# Editing a nanobody against a Campylobacter ureolyticus nucleotidyltransferase domain protein

The target is a polymerase beta nucleotidyltransferase domain-containing protein from Campylobacter ureolyticus, possibly a single domain of it.

Target sequence: MENLDNTHLPKGIQDKLIKKLKSLKPREIWIFGSYAKGTPKPSSDIDLFVIKKKIKKDFHEDIVNLRNELNKLGKKYGIDIDLFIDTKDLVEEKLLDEDEFYTSVFDGASRIYTKKDGINISILLQKKSWFDKIMQKVKIIFMKCFGIKDSDAKKNSEI

The site centres on a target strand, D82 to D86, flanked by helix residues such as F59, R67 and F101. The binder, a nanobody numbered sequentially along its chain, reaches it mainly through CDR3.

Starting binder: QVQLQESGGGLVQAGGSLRLTCALSERLPNDPVFGWFRQPPGKEREFVASLRWSDDDTHYTDSVKGRFTISRDNAENTLYLQMNSLKTEDTAVYYCAAQNVIRASDLYFFPYWGQGTQVTVSS

Predicted complex (target, then binder):
Amino acid sequence: MENLDNTHLPKGIQDKLIKKLKSLKPREIWIFGSYAKGTPKPSSDIDLFVIKKKIKKDFHEDIVNLRNELNKLGKKYGIDIDLFIDTKDLVEEKLLDEDEFYTSVFDGASRIYTKKDGINISILLQKKSWFDKIMQKVKIIFMKCFGIKDSDAKKNSEI
Amino acid sequence: QVQLQESGGGLVQAGGSLRLTCALSERLPNDPVFGWFRQPPGKEREFVASLRWSDDDTHYTDSVKGRFTISRDNAENTLYLQMNSLKTEDTAVYYCAAQNVIRASDLYFFPYWGQGTQVTVSS
């Protein structure tokens, strides 16, 4: 059911990470980066992404103590911990839009915690289906035939 | 993907004022945070000001407090930086930036950036 043990983390740290991160009331917790991909180096961070339903305005105050706890845990294992937090709705939207940052995070990531009814991120990553690509091409052809230009898509991946 | 475009930079004498504008190509969901950053000549980019869209909760670096004001216009989907009492030290390329993701190790981590606008303050 869960695929929680394939993260290449040092033994025992994953359960401790989940325990501490539960104070954020997460929907899902993901490991990404080199530990999720199985290519960690001695200098590698543990990269975590917490997905929440909602983030309230004073949430930054909520993470101060957690940051201290994560830093202490990281020092115990000799590994720095990097934590990203966002909402389910934004993550879904950005993955459907093929946002470079969110795609790079979740491509190859491993989910280590989920509540019931968590996001099916693997479906979202493969969601640029043949049908969706065809409909985008049809939209572009329609715009060109009627003199309407849609130039935004080709520039969005460049700085 | 959101695009950010700065305008309003230029040459101004010390003691003068400028208002920078950042146009957003689309509304960001989920209570985004916006920021202004600057890169002085030969130095690293540094934080200037931030604003949370939902409640205008603002923060400023110490060197601009009382002189700079970050604000927004929801109807125009636009972020502003009003810069008063400008000093030669304020000379920099100014960037607007946006985030919807929080990085616990760096609360000023912004994945979306504009191209920058030059501000030059002459003595």

All structures and binding effects here are computed, not measured. Each step edits the reference, the best design so far.

## Step 1: P29S+N30R+R103Y

Our model suggests that P29S+N30R+R103Y enhances recognition of the target. In CDR1, S29 largely gives up proline's contact with target L90, while R30 replaces a hydrogen bond to target T87 with a salt bridge to D86. In CDR3, Y103 trades arginine's salt bridge to target D82 for a hydrogen bond and lies against D82 and F84. The edits share the credit and become the reference.

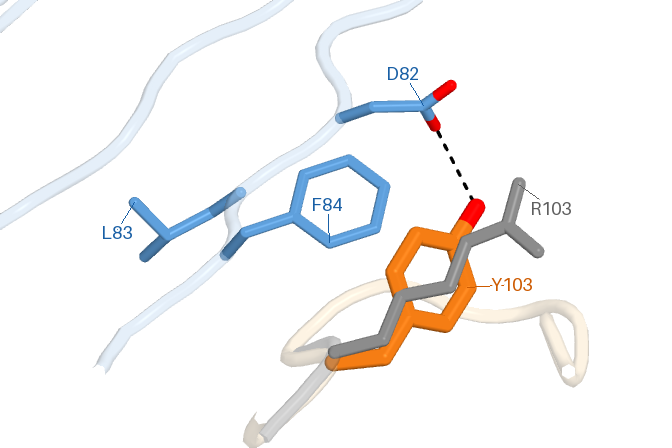
R103Y beside target D82, L83 and F84, with the old side chain gray, the new one orange and target residues blue. Each close-up shows one of several predicted models, with close polar atoms joined by dashes; a bond that most other predictions lack is treated as absent in the text.

## Step 2: D56G+A104V

Flagging D56G+A104V as predicted to bind tighter than the reference. Position 56, in CDR2, has no lasting target contact either way. V104 keeps alanine's backbone hydrogen bond to target L83 and contacts with I63 and L83, and also reaches R67 and I85. Fuller hydrophobic packing is a plausible cause, though neither edit is tested alone. Both carry forward.

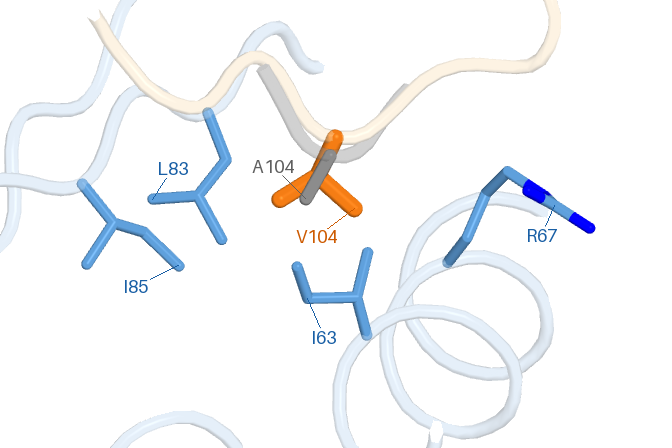
A104V among target I63, R67, L83 and I85.

## Step 3: E26Y+I102L

The E26Y+I102L variant is predicted to bind the target worse. In CDR1, uncharged Y26 cannot keep glutamate's salt bridge to target K94. In CDR3, L102 retains the backbone bond to target I85 but loses isoleucine's contact with I63. Either loss could matter, and the reference stands.

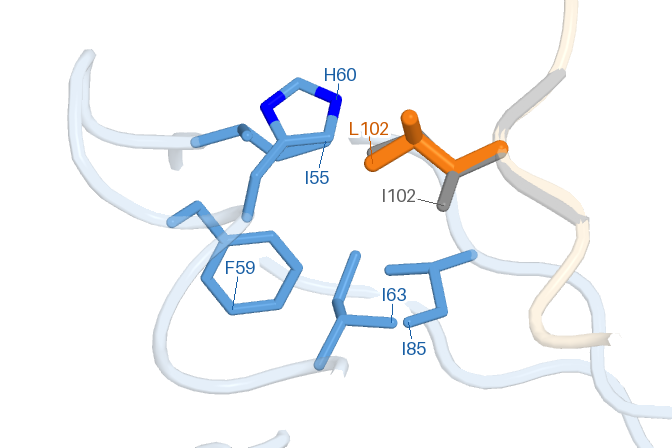
I102L with target I55, F59, H60, I63 and I85.

## Step 4: V101I+F110Y

Our model suggests that V101I+F110Y leaves recognition about unchanged. The pose moves, and binder I101 keeps valine's contacts with target F49, F84 and F101 while exchanging D86 for Y102. Neither residue at binder position 110 engages the target steadily. The aromatic patch seems to tolerate isoleucine, but the edits are not kept.

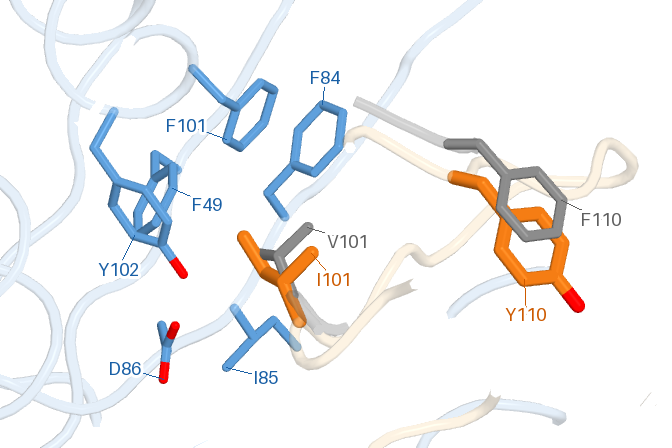
V101I+F110Y with target F49, F84, I85, D86, F101 and Y102.

## Step 5: V101Y

Flagging V101Y as predicted to bind far more loosely than the reference. The tyrosine still meets target F84, D86 and F101, but loses F49 as the binder moves. Its ring is probably too bulky for a spot that accommodates valine or isoleucine. V101 stays.

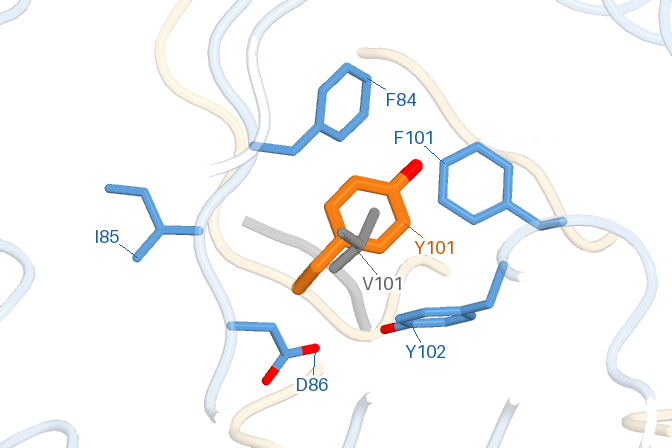
V101Y near target F84, D86 and F101, with the old binder laid onto the new pose.

## Step 6: S105Y

The S105Y variant is predicted to bind far worse. The serine, in CDR3, only grazes target R67, yet with tyrosine there the complex cannot be placed reliably. A lightly engaged position may still have little spare room. S105 stays.

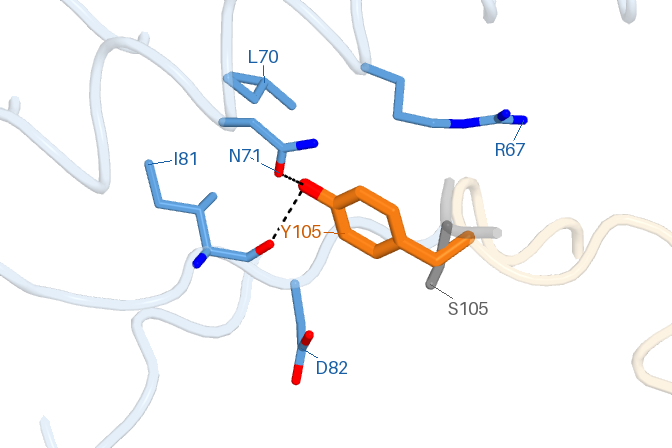
S105Y near target R67, L70, N71, I81 and D82.

## Step 7: P111Q

Our model suggests that P111Q enhances recognition. Glutamine at this CDR3 position preserves proline's contact with target F101 and adds a hydrogen bond to target Y102. Proline's side chain cannot form that bond, which likely explains the gain. Q111 joins the reference.

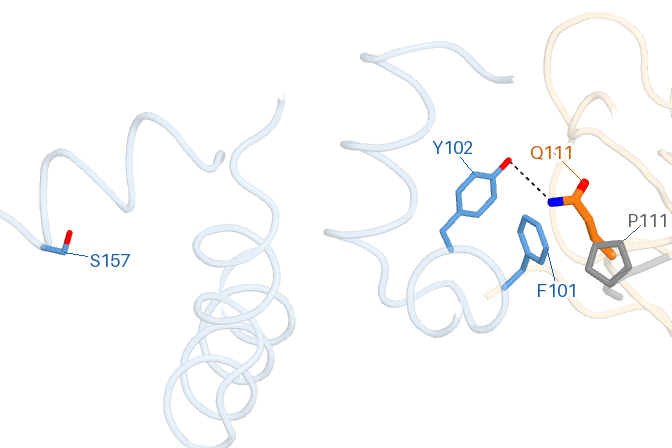
P111Q with target F101, Y102 and S157.

## Step 8: Y103R

Flagging Y103R as predicted to bind far more loosely. Restoring arginine recovers the salt bridge to target D82 and retains contact with F84, but the pose changes. Binder Q111 loses target F101 and Y102, and binder D106 loses a salt bridge to target R67. In this background, tyrosine's fit apparently matters more than pairing charges, so Y103 stays.

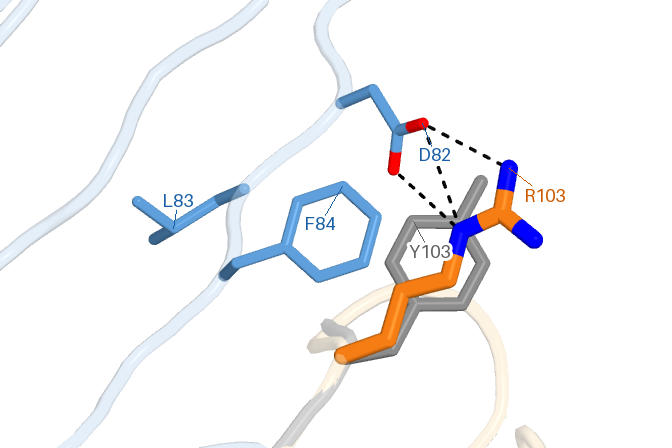
Y103R beside target D82, L83 and F84.

## Step 9: S105I

The S105I variant is predicted to bind far worse. Isoleucine touches target R67, D82 and L83 and bonds to the L83 backbone, much more than serine does. However, the binder is displaced: its V101 leaves target F49, its I102 stops resting on I85, and its Y103 loses the bond to D82. As with tyrosine, bulk here seems to disrupt the loop's fit. The edit is dropped.

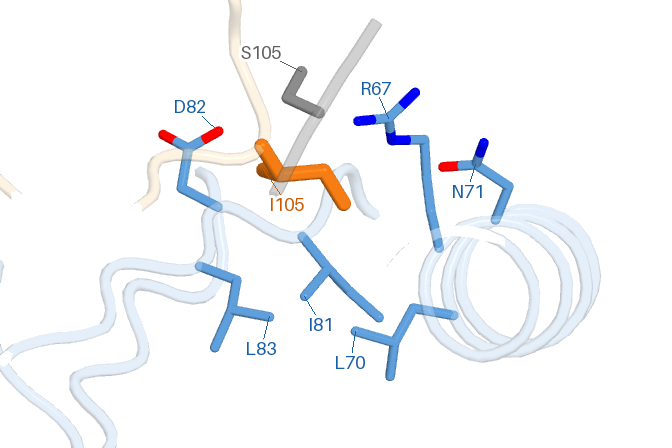
S105I among target R67, L70, N71, I81, D82 and L83.

## Step 10: Y103W

Our model suggests that Y103W hinders recognition. Tryptophan covers target D82 and F84 as tyrosine does, but makes no hydrogen bond to D82. The penalty is smaller than arginine's, suggesting that an aromatic ring does part of the job and the hydroxyl adds to it. The reference is unchanged.

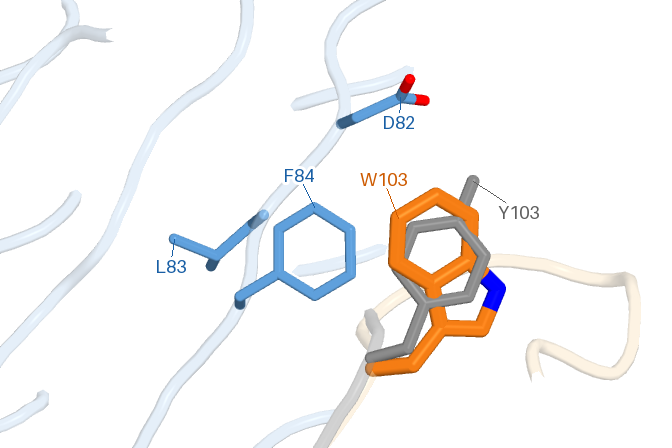
Y103W against target D82, L83 and F84.

## Step 11: Y112N

Flagging Y112N as predicted to bind far more loosely. The tyrosine, at the end of CDR3, both rests on target D99 and hydrogen-bonds to it. Asparagine yields no dependable complex, perhaps because it is too short and lacks the ring's surface. It is not kept.

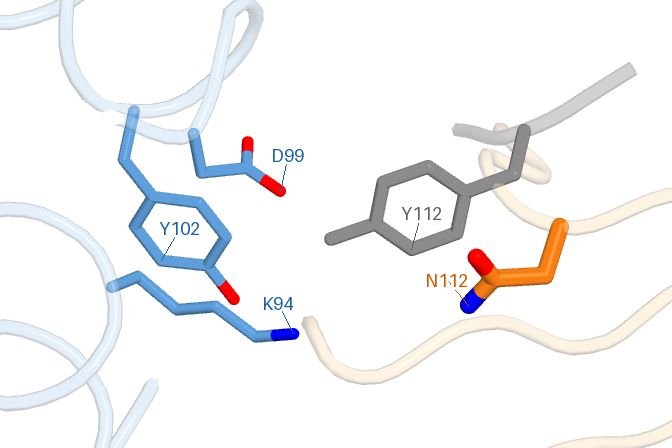
Y112N near target K94, D99 and Y102.

## Step 12: Y103W+V104S

The Y103W+V104S variant is predicted to bind far worse, with no trustworthy binding arrangement. Y103W alone costs less, which implicates V104S or the combination. Small, polar serine is presumably a poor substitute for valine against target I63, L83 and I85. Both edits are dropped.

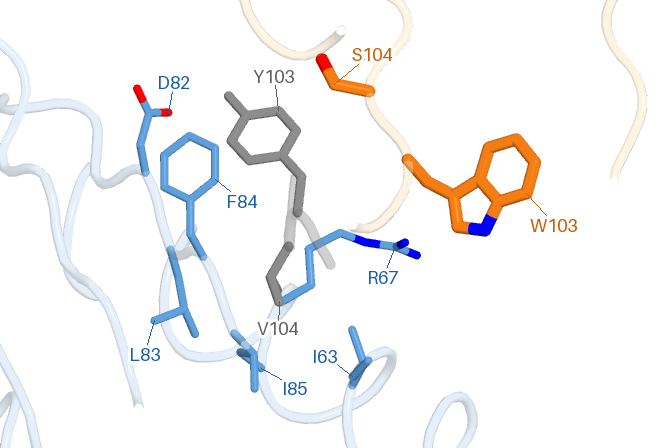
Y103W+V104S near target I63 and D82 to I85, with the variant laid onto the earlier design's pose.

## Step 13: Y103E+D106E+Y112H

Our model suggests that Y103E+D106E+Y112H severely hinders recognition, leaving the binder's position uncertain. E103 would put a negative charge beside target D82, E106 lengthens the side chain paired with target R67, and H112 offers target D99 a smaller ring. Their effects cannot be separated, and none carries forward.

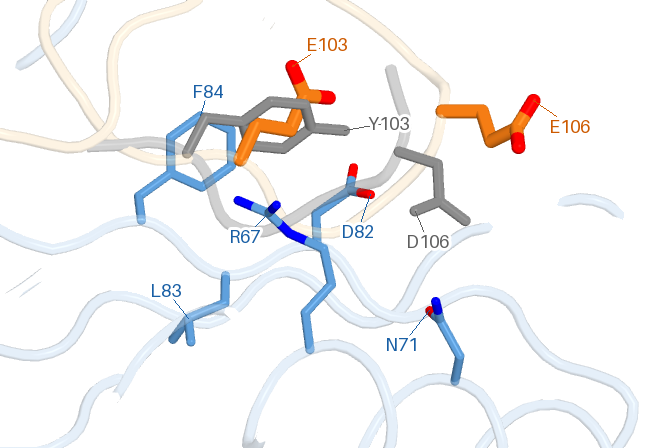
Y103E+D106E with target R67, N71, D82, L83 and F84.

## Step 14: V104I+S105E+Q111Y

Flagging V104I+S105E+Q111Y as predicted to bind far more loosely, with no reliable placement. I104 and E105 add bulk near target R67, and Y111 removes the amide bonded to target Y102. The earlier results at binder position 105 make S105E a suspect, but any of these could contribute. The reference stands.

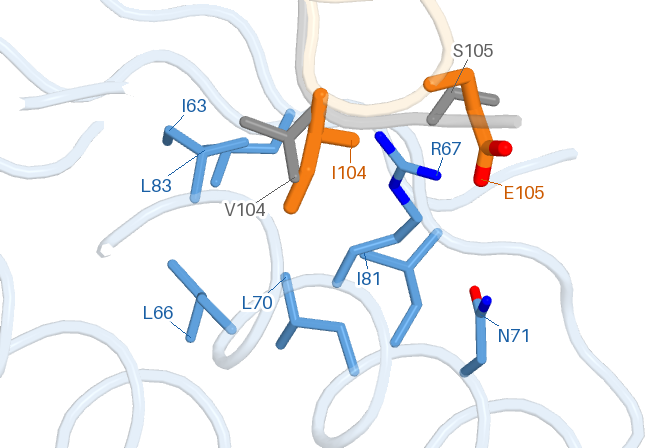
V104I+S105E among target I63, L66, R67, L70, N71, I81 and L83.

## Step 15: Y112W

The Y112W variant is predicted to bind the target better. Tryptophan keeps tyrosine's hydrogen bond and contact with target D99. The pose adjusts, bringing binder E26 near the like-charged target E93. These contacts do not explain the gain, though a preference for a broad ring would also fit the asparagine result. W112 joins the reference.

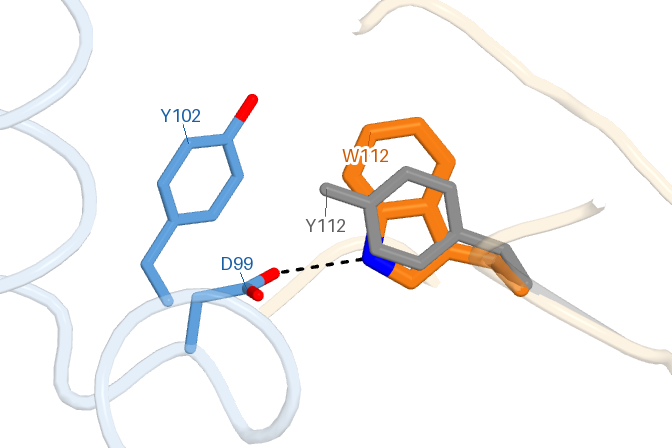
Y112W with target D99 and Y102, with the old binder laid onto the new pose.

## Step 16: R30K+F109G

Our model suggests that R30K+F109G severely hinders recognition, and no credible complex emerges. K30 keeps the charge but loses the guanidinium of an arginine that pairs with target D86 and leans on I55. G109 strips away the CDR3 ring lying against target F84 and F101. That looks the harsher change, but it is not isolated. Neither is kept.

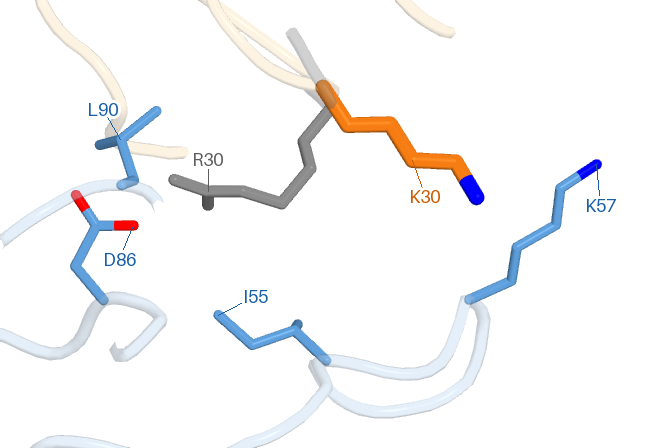
R30K near target I55, K57, D86 and L90, with the variant laid onto the earlier design's pose.

## Step 17: Y103K

Flagging Y103K as predicted to bind far more loosely, without a well-defined placement. Lysine could in principle pair with target D82, but lacks tyrosine's flat face for F84. As with arginine, positive charge does not appear to replace the ring. Y103 stays.

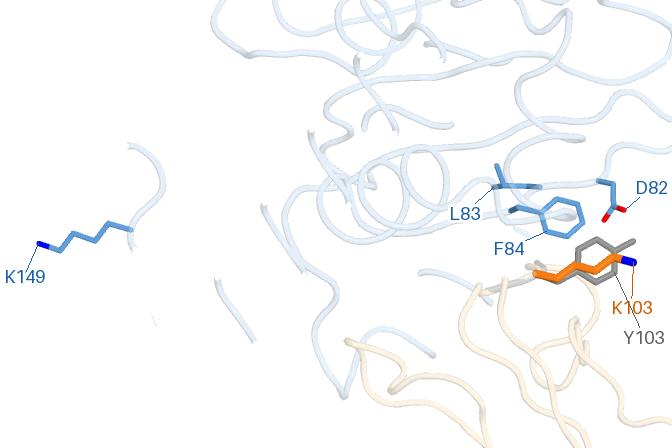
Y103K near target D82, L83, F84 and K149.

## The resulting design

The best design is the step 15 reference, P29S+N30R+D56G+R103Y+A104V+P111Q+Y112W. It is predicted to bind far better than the start, with a confidently modelled interface.

Final binder: QVQLQESGGGLVQAGGSLRLTCALSERLSRDPVFGWFRQPPGKEREFVASLRWSDGDTHYTDSVKGRFTISRDNAENTLYLQMNSLKTEDTAVYYCAAQNVIYVSDLYFFQWWGQGTQVTVSS

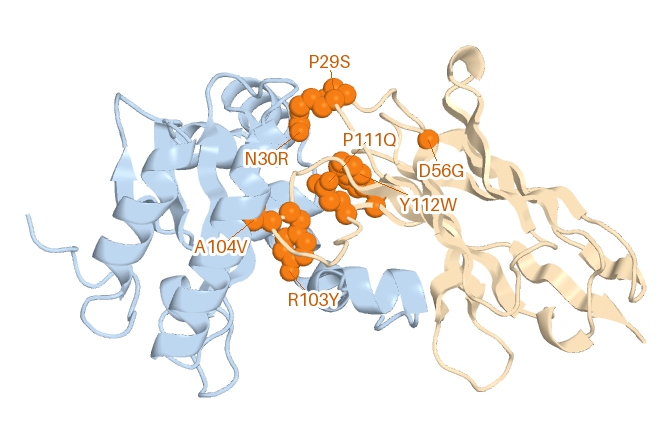
The final complex, with the target pale blue, the binder pale orange and side chains that differ from the start as orange spheres.

## What this target wants

The predictions favor a CDR3 whose I102 and V104 form backbone hydrogen bonds with target I85 and L83, with branched hydrophobic side chains against the nearby helices. Binder position 101 suits valine or perhaps isoleucine, 103 suits tyrosine against target D82 and F84, and 105 suits a small serine.

Further along, the favored binder has F109 on target F84 and F101, Q111 bonding to target Y102, and a large aromatic at 112, preferably tryptophan, on target D99. Its E26 and R30 pair with target K94 and D86, although these, like I102, V104 and F109, are only tested in combination.

The predictions argue against tyrosine at binder position 101, charge or tryptophan at 103, bulk at 105 and a short polar side chain at 112. Added contacts do not appear to pay when they unseat the rest of the loop.